The target is the peptidoglycan-binding protein ArfA from the Burkholderia cepacia complex, possibly a single domain of it. The binder is a nanobody (VHH), numbered sequentially along its chain rather than by an antibody scheme. All structures and binding effects described here are computed, and none has been measured.

Target sequence: MLSERADHTYSQVSVTGFTDSVGSDDYNLALSKRRAESVAAYLKAHGLKTDSLTVTGRGKADPVASNATPEGRATNRRVEISLTR

Starting nanobody: QVQLQESGGGLVQAGGSLRLSCAASGQSFSRYDMGWFRQAPGKEREFVALISNSGGRAYYADSVQGRFTISRDNAETTVYLQMNSLKPEDTAVYYCAAIDLNRGLPGRPEEYWGQGTQVTVSS

Structure prediction before any mutation:
């Protein structure tokens, strides 16, 4: 087994939170930002190092599945992470 | 589970100030994000403010930004809403909410609600 280093060094990290379409725009922006912040904090606590960390909440924006079904809404409730060395 | 009781509502003139309190009892107050919502007669309940579980981040609806301040005291298990520059449009029943983001992604947050406190802003 290769030794696993906790050295996850990147020039840029972007953590973006999303919600489904249920609820108000203002609340969903706050909620999505809070989820993204929680993920970013987890990454930093587990070795993430970066010159630039961007944490954003997009609320209901950019659905990747249908908001008309429970399964689609569950898919839209997500956090996206972009890593650049 | 957490139980929430709001207080501090009342009648106030436009331009005035009021401070709402929300006392929490039960388990794990410091786990929850806390929020304030309000509902005017005949309208849907709307978001007012949210504060992170640590108290380090606060978020506001556009309609109250700059006038209202949410804060929390985890030692006293209490959340506050300082409302300044009140307008008749702020008249509503105000509800405290505890929001559990730790129930995992991608699920919807679990929400626990108080009974509400009436705020009436006269012109």
């Amino acid at each position: 087994m290769l030794s696993e280093r906790a050295d996850h060094t990147y020039s840029q990290v972007s953590v973006t939170g999303f919600t489904d379409s249920v609820g108000s725009d203002d609340y969903n922006l706050a909620l999505s930002k809070r989820r993204a912040e929680s993920v970013a904090a987890y990454l930093k606590a587990h070795g993430l190092k970066t010159d630039s960390l961007t944490v954003t909440g997009r609320g209901k924006a950019d659905p990747v599945a249908s908001n008309a079904t429970p399964e689609g809404r569950a898919t839209n409730r997500r956090v996206e992470i972009s890593l650049t060395r | 589970q957490v139980q929430l009781q709001e207080s501090g509502g009342g009648l106030v003139q436009a331009g005035g100030s009021l401070r709402l309190s929300c006392a929490a009892s039960g388990q794990s107050f410091s786990r929850y994000d806390m929020g304030w919502f309000r509902q005017a007669p005949g309208k849907e309940r709307e978001f007012v403010a949210l504060i992170s579980n640590s108290g380090g981040r606060a978020y506001y609806a556009d309609s109250v930004q700059g006038r209202f301040t949410i804060s929390r005291d985890n030692a006293e298990t209490t959340v506050y809403l300082q409302m300044n520059s009140l307008k008749p449009e702020d008249t509503a029943v105000y509800y405290c909410a505890a929001i559990d983001l730790n129930r995992g992604l991608p699920g919807r947050p679990e929400e626990y609600w108080g009974q509400g406190t009436q705020v009436t802003v006269s012109s």

The site centers on a target helix running from D26 to E37, with loop residues V22 and R77 alongside. The nanobody's framework covers target D26, Y27 and A30, while CDR1 and CDR2 face R34 and E37. CDR3 reaches target Y27, L31, R35 and the loop residues. Each trial mutates the template, meaning the best design so far.

## Trial 1: positions 105 and 107

As far as binding the target goes, L105->M + G107->N is predicted to be beneficial. In CDR3, M105 keeps the leucine's contact with target R35 and also reaches V79, a hydrophobic partner suited to its flexible side chain. N107 retains the backbone hydrogen bond that glycine makes to R35. The added reach may explain the gain, though neither mutation is tested alone. Both enter the template.

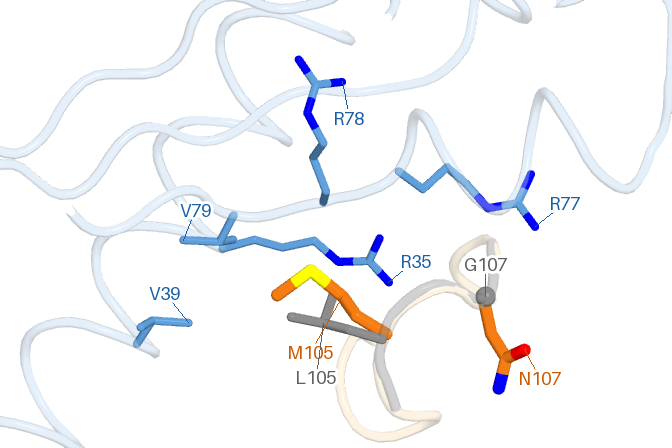
L105->M + G107->N near target R35, V39 and R77 to V79, with old side chains in gray, new ones in orange and target residues in blue. These views use one predicted model apiece and draw its polar contacts as dashes; a bond that most other predictions lack is treated as absent in the text.

## Trial 2: positions 104 and 107

Carrying G104->V + N107->Y, the modelled complex appears about as stable as the template's. V104 only grazes target R35, as glycine does, and Y107 keeps the backbone bond to R35 without finding a partner for its ring. Binder D62 gains a backbone bond to target D26, while binder Y59 and L101 lose some packing. These shifts may cancel, and the template stays.

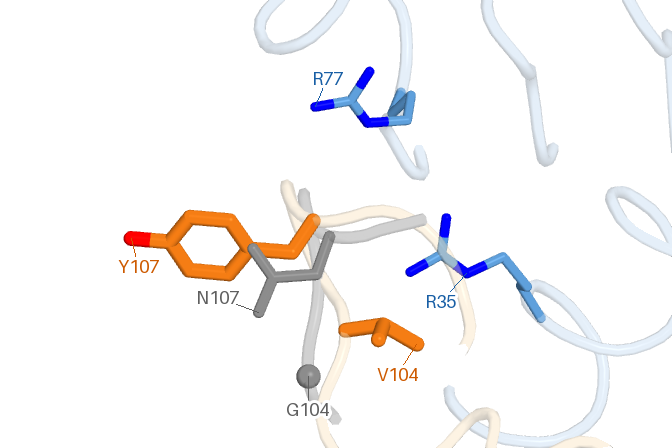
G104->V + N107->Y beside target R35 and R77.

## Trial 3: positions 99 and 105

The predicted grip of the I99->V + M105->L variant on the target tightens. The shorter V99, in CDR3, largely withdraws from target Y27. The restored L105 now lies against target R35, R77, R78 and V79, a broader footprint than either methionine or the original leucine has. Since leucine is present at the start, the gain plausibly reflects how the whole loop settles. Both mutations are carried forward.

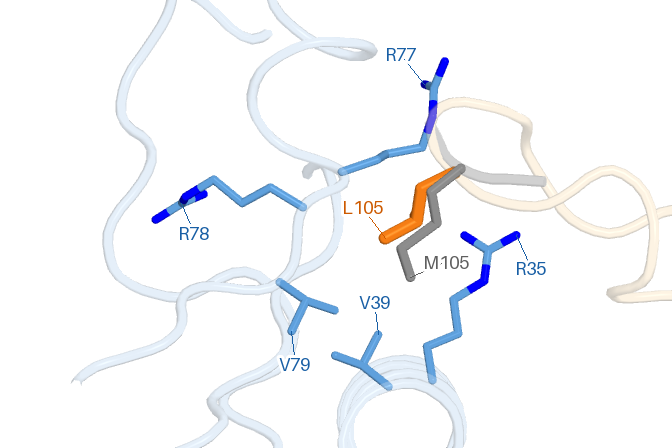
M105->L among target R35, V39, R77, R78 and V79.

## Trial 4: positions 107 and 109

Looking at N107->E + P109->L, the computed binding verdict is strongly unfavorable. E107 loses the backbone bond to target R35 and only brushes V22 and R73. L109 finds no lasting partner, whereas proline rests on target L31. The pose shifts, and binder D33 no longer packs against target R34. Proline's rigidity may be needed to hold CDR3 in shape.

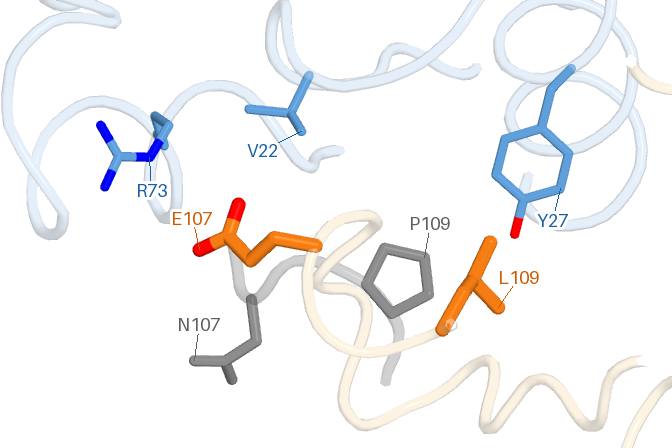
N107->E + P109->L with target V22, Y27 and R73, the old binder laid onto the new pose.

## Trial 5: positions 52 and 101

For binding, S52->D + L101->V is predicted to be highly detrimental. In CDR2, D52 touches target R34 as serine does, but forms no salt bridge despite the opposite charges. In CDR3, the shorter V101 keeps target L31 and gains a backbone bond to R35, but loses R34. These modest changes do not explain so large a drop.

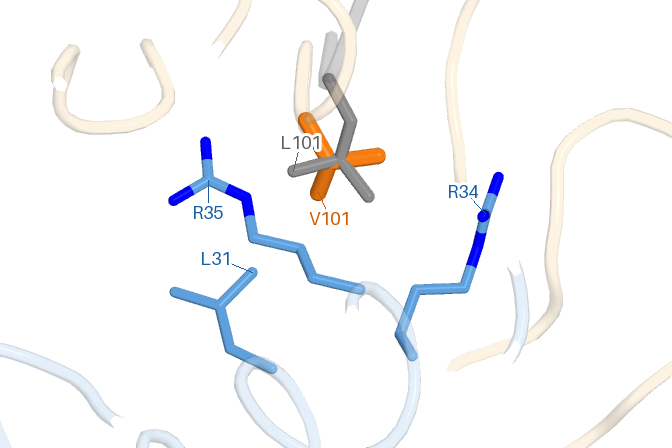
L101->V beside target L31, R34 and R35.

## Trial 6: positions 101 and 111

With L101->Q + E111->K, the modelled complex appears far less stable than the template's. Q101 trades hydrophobic contact with target L31 and R34 for a hydrogen bond to R35. Further along CDR3, E111 accepts a hydrogen bond from target Y27, which lysine cannot do, and K111 hardly reaches that ring. Either loss could matter, and extra positive charge probably suits this arginine-rich site poorly.

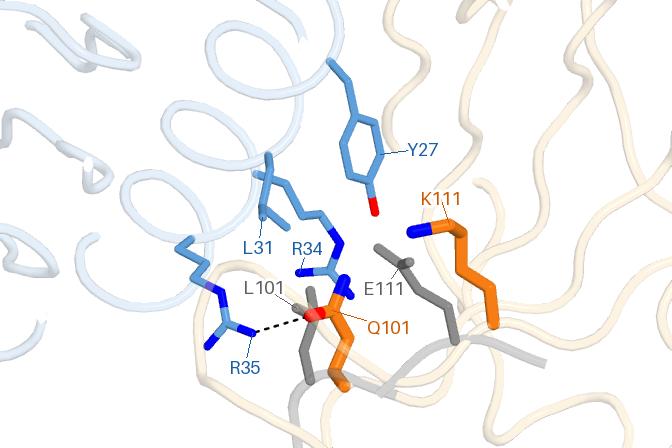
L101->Q + E111->K with target Y27, L31, R34 and R35.

## Trial 7: positions 33 and 109

The predicted grip of the D33->R + P109->V variant loosens sharply. No reliable placement emerges, so the new contacts are unknown. In the template, D33 of CDR1 forms a salt bridge with target R34, and arginine would turn that attraction into repulsion. Valine also removes the proline that rests on target L31.

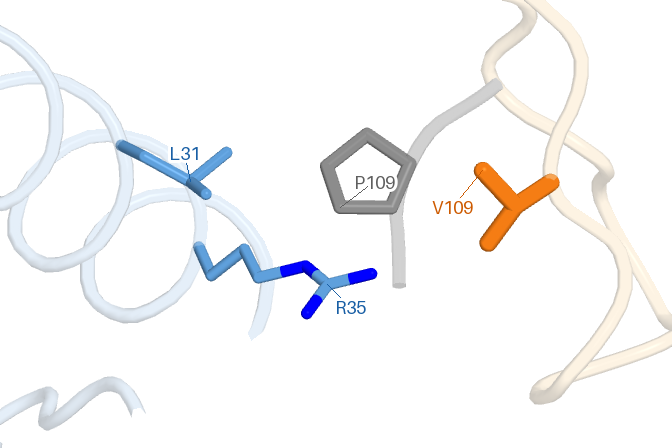
P109->V near target L31 and R35, the variant laid onto the earlier design's pose.

## Trial 8: positions 52 and 104

For S52->F + G104->P, the computed verdict is strongly unfavorable. The nanobody's position on the target becomes uncertain. Phenylalanine may crowd the spot where the small serine meets target R34. Proline may forbid a CDR3 backbone shape that glycine, at the edge of target R35, allows.

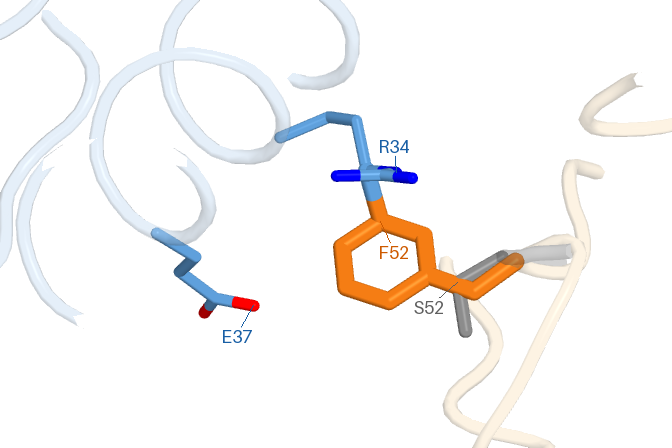
S52->F beside target R34 and E37.

## Trial 9: positions 33 and 52

As far as binding goes, D33->I + S52->G is expected to be very detrimental. Again there is no trustworthy pose. Both original residues touch target R34: isoleucine cannot replace the salt bridge, and glycine has no side chain to offer. Leaving that arginine poorly partnered is a likely cause.

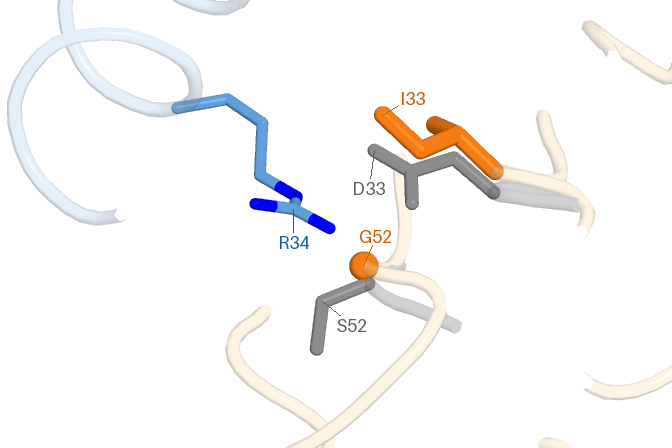
D33->I + S52->G at target R34, the variant laid onto the earlier design's pose.

## Trial 10: positions 52 and 104

Carrying S52->Y + G104->P, the predicted complex appears much less stable than the template's. Y52 contacts target R34 and hydrogen-bonds to E37, but binder Y59 loses its packing against those same residues, suggesting that the rings compete. P104 makes no consistent contact. Because trial 8 shares this proline, the aromatic at 52 cannot be blamed alone.

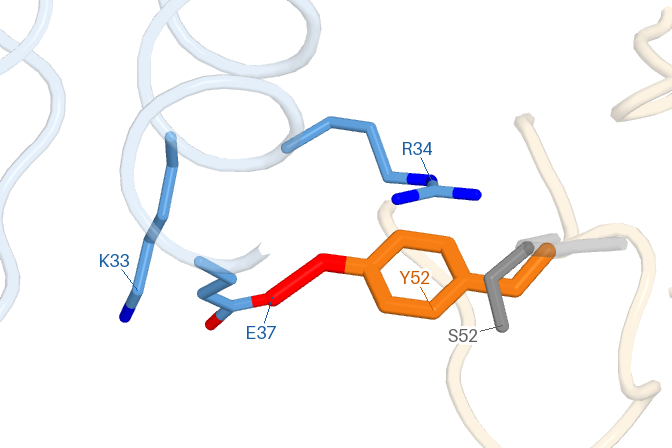
S52->Y beside target K33, R34 and E37.

## Trial 11: positions 57 and 106

The modelled grip of the R57->N + P106->W variant tightens. In CDR2, N57 still touches target E37 but gives up arginine's salt bridge. In CDR3, proline's contacts with target A74 and R77 give way to a much wider set. W106 lies against target T19, R35, R77, R78 and V79, hydrogen-bonds to the backbone of F18, and bonds through its own backbone to R35.

An indole suits this patch, offering a broad face to arginine side chains and valine, plus an NH for hydrogen bonding. Binder N107 now hydrogen-bonds to target D20, N28 and the V22 backbone. Tryptophan is the likelier source of the gain, though it is not isolated. Both mutations join the template.

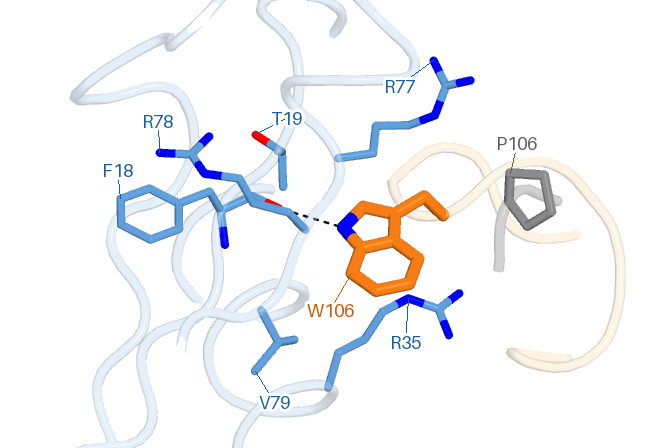
P106->W among target F18, T19, R35 and R77 to V79, the old binder laid onto the new pose.

## Trial 12: positions 101 and 107

Looking at L101->R + N107->F, the predicted verdict is strongly unfavorable. R101 puts positive charge beside target R34, where leucine lies against R34 and R35. F107 cannot reproduce asparagine's hydrogen bonds and only skims target R35 and R77. Binder W106 also loses its hold on target F18 and T19. An aromatic at 107 is tolerated in trial 2, but there asparagine has no such network to lose.

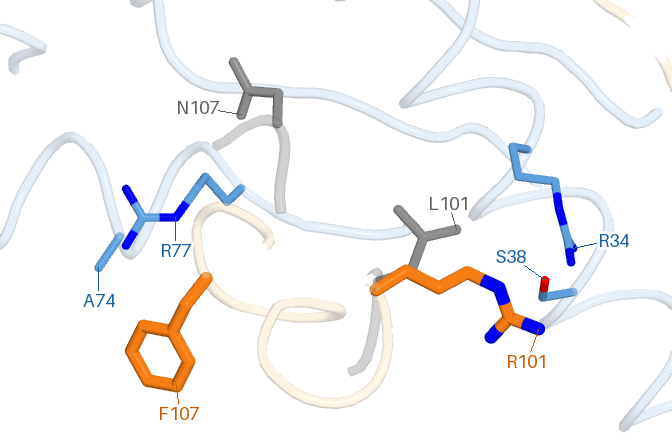
L101->R + N107->F with target R34, S38, A74 and R77, the old binder laid onto the new pose.

## Trial 13: positions 106 and 107

For target binding, W106->S + N107->D is computed to be highly detrimental. S106 falls back to proline's former partners, target A74 and R77, leaving most of tryptophan's patch. D107 makes only a backbone bond to target R35. Aspartate lacks asparagine's side-chain donor and could repel target D20, so both mutations may help undo the loop's fit.

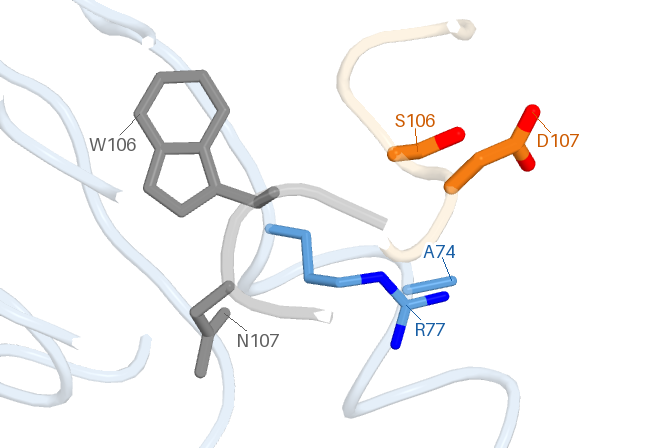
W106->S + N107->D near target A74 and R77, the old binder laid onto the new pose.

## Trial 14: positions 33 and 106

With D33->W + W106->L, the modelled complex appears far less stable than the template's. The nanobody adopts a different pose, with W33 against target V39 and V79 and L106 against R34. The salt bridge to R34 and the indole's contacts both disappear, and the new hydrophobic contacts apparently do not compensate.

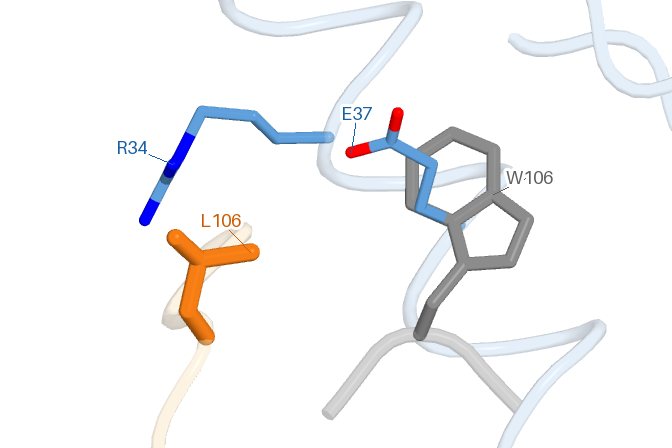
W106->L near target R34 and E37, the old binder laid onto the new pose.

## Trial 15: positions 59 and 111

The predicted grip of the Y59->R + E111->L variant loosens greatly. In CDR2, Y59 spans target A30, K33, R34 and E37 and hydrogen-bonds to E37. R59 reaches only L29 and A30, forming no salt bridge with E37. L111 cannot hydrogen-bond to target Y27, and binder N53 loses its bond to target R34. The helix is thus probably held less well at both ends.

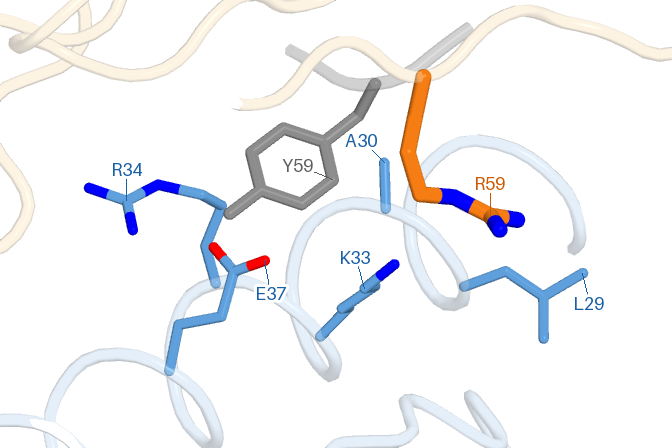
Y59->R along target L29, A30, K33, R34 and E37.

## Trial 16: positions 33 and 59

For D33->P + Y59->F, the computed binding verdict is strongly unfavorable. No dependable pose is found. Proline removes the charge that pairs with target R34 and may distort CDR1, while phenylalanine lacks the hydroxyl that bonds to target E37. Their separate costs are unknown.

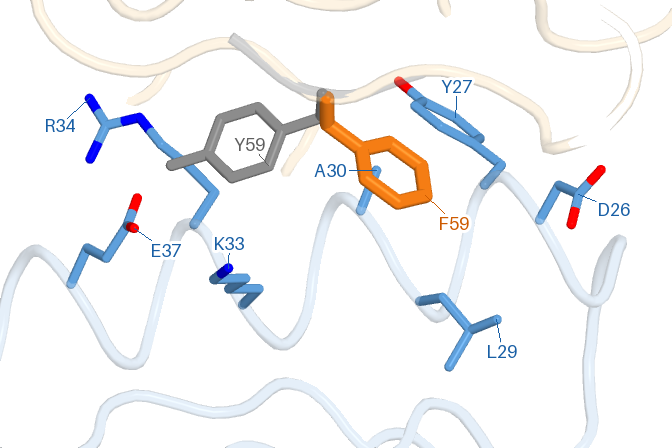
Y59->F along the target helix from D26 to E37, the variant laid onto the earlier design's pose.

## Trial 17: positions 59 and 107

As far as binding goes, Y59->F + N107->K is predicted to be very detrimental. F59 still covers target A30, K33 and R34 but loses E37, as does binder N57. K107 exchanges asparagine's bonds to target D20, V22 and N28 for a backbone bond to R35. The ring's packing largely survives, which points to lost polar contacts as the cause.

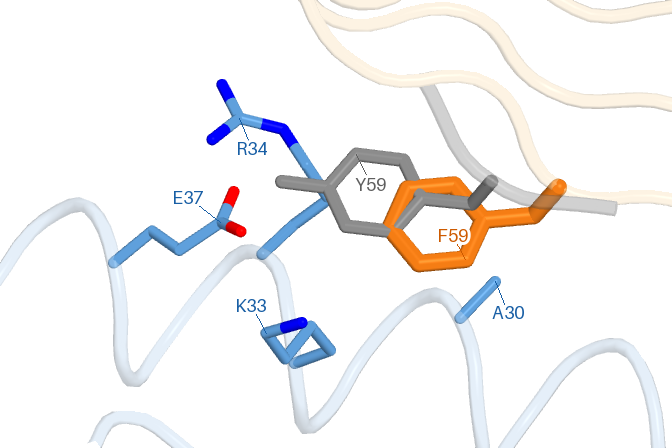
Y59->F beside target A30, K33, R34 and E37.

## The resulting design

The best design comes from trial 11 and differs from the start by R57->N + I99->V + P106->W + G107->N. Its interface is modelled with confidence, and its predicted binding is far better than the starting nanobody's.

Final nanobody: QVQLQESGGGLVQAGGSLRLSCAASGQSFSRYDMGWFRQAPGKEREFVALISNSGGNAYYADSVQGRFTISRDNAETTVYLQMNSLKPEDTAVYYCAAVDLNRGLWNRPEEYWGQGTQVTVSS

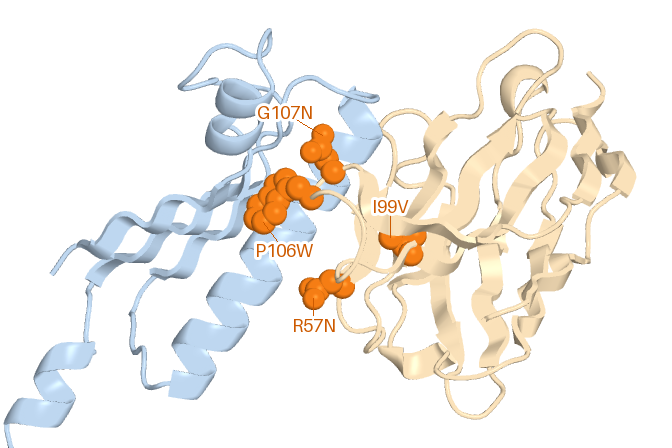
The whole final complex, with the target in pale blue, the binder in pale orange and the side chains that differ from the start as orange spheres.

## What the target wants

Along the target helix, the predictions favor an aspartate at binder 33 to pair with R34, a tyrosine at 59 to cover the helix and bond to E37, and a glutamate at 111 for Y27. A small serine at 52 and a hydrophobic leucine at 101 flank target R34. Framework F37 and F47, never varied, cover target D26, Y27 and A30. The salt bridge from binder 57 appears dispensable.

In CDR3, the predictions favor tryptophan at 106 for the patch around target F18, R35 and R77 to V79, asparagine at 107 for D20 and N28, and proline at 109 against L31.

They disfavor added positive charge near the target's arginines, bulky rings at 52, proline at 104, smaller side chains in place of W106, and removal of the hydrogen-bonding groups at 59, 107 and 111. Every trial pairs two mutations, so each single-position preference remains an inference.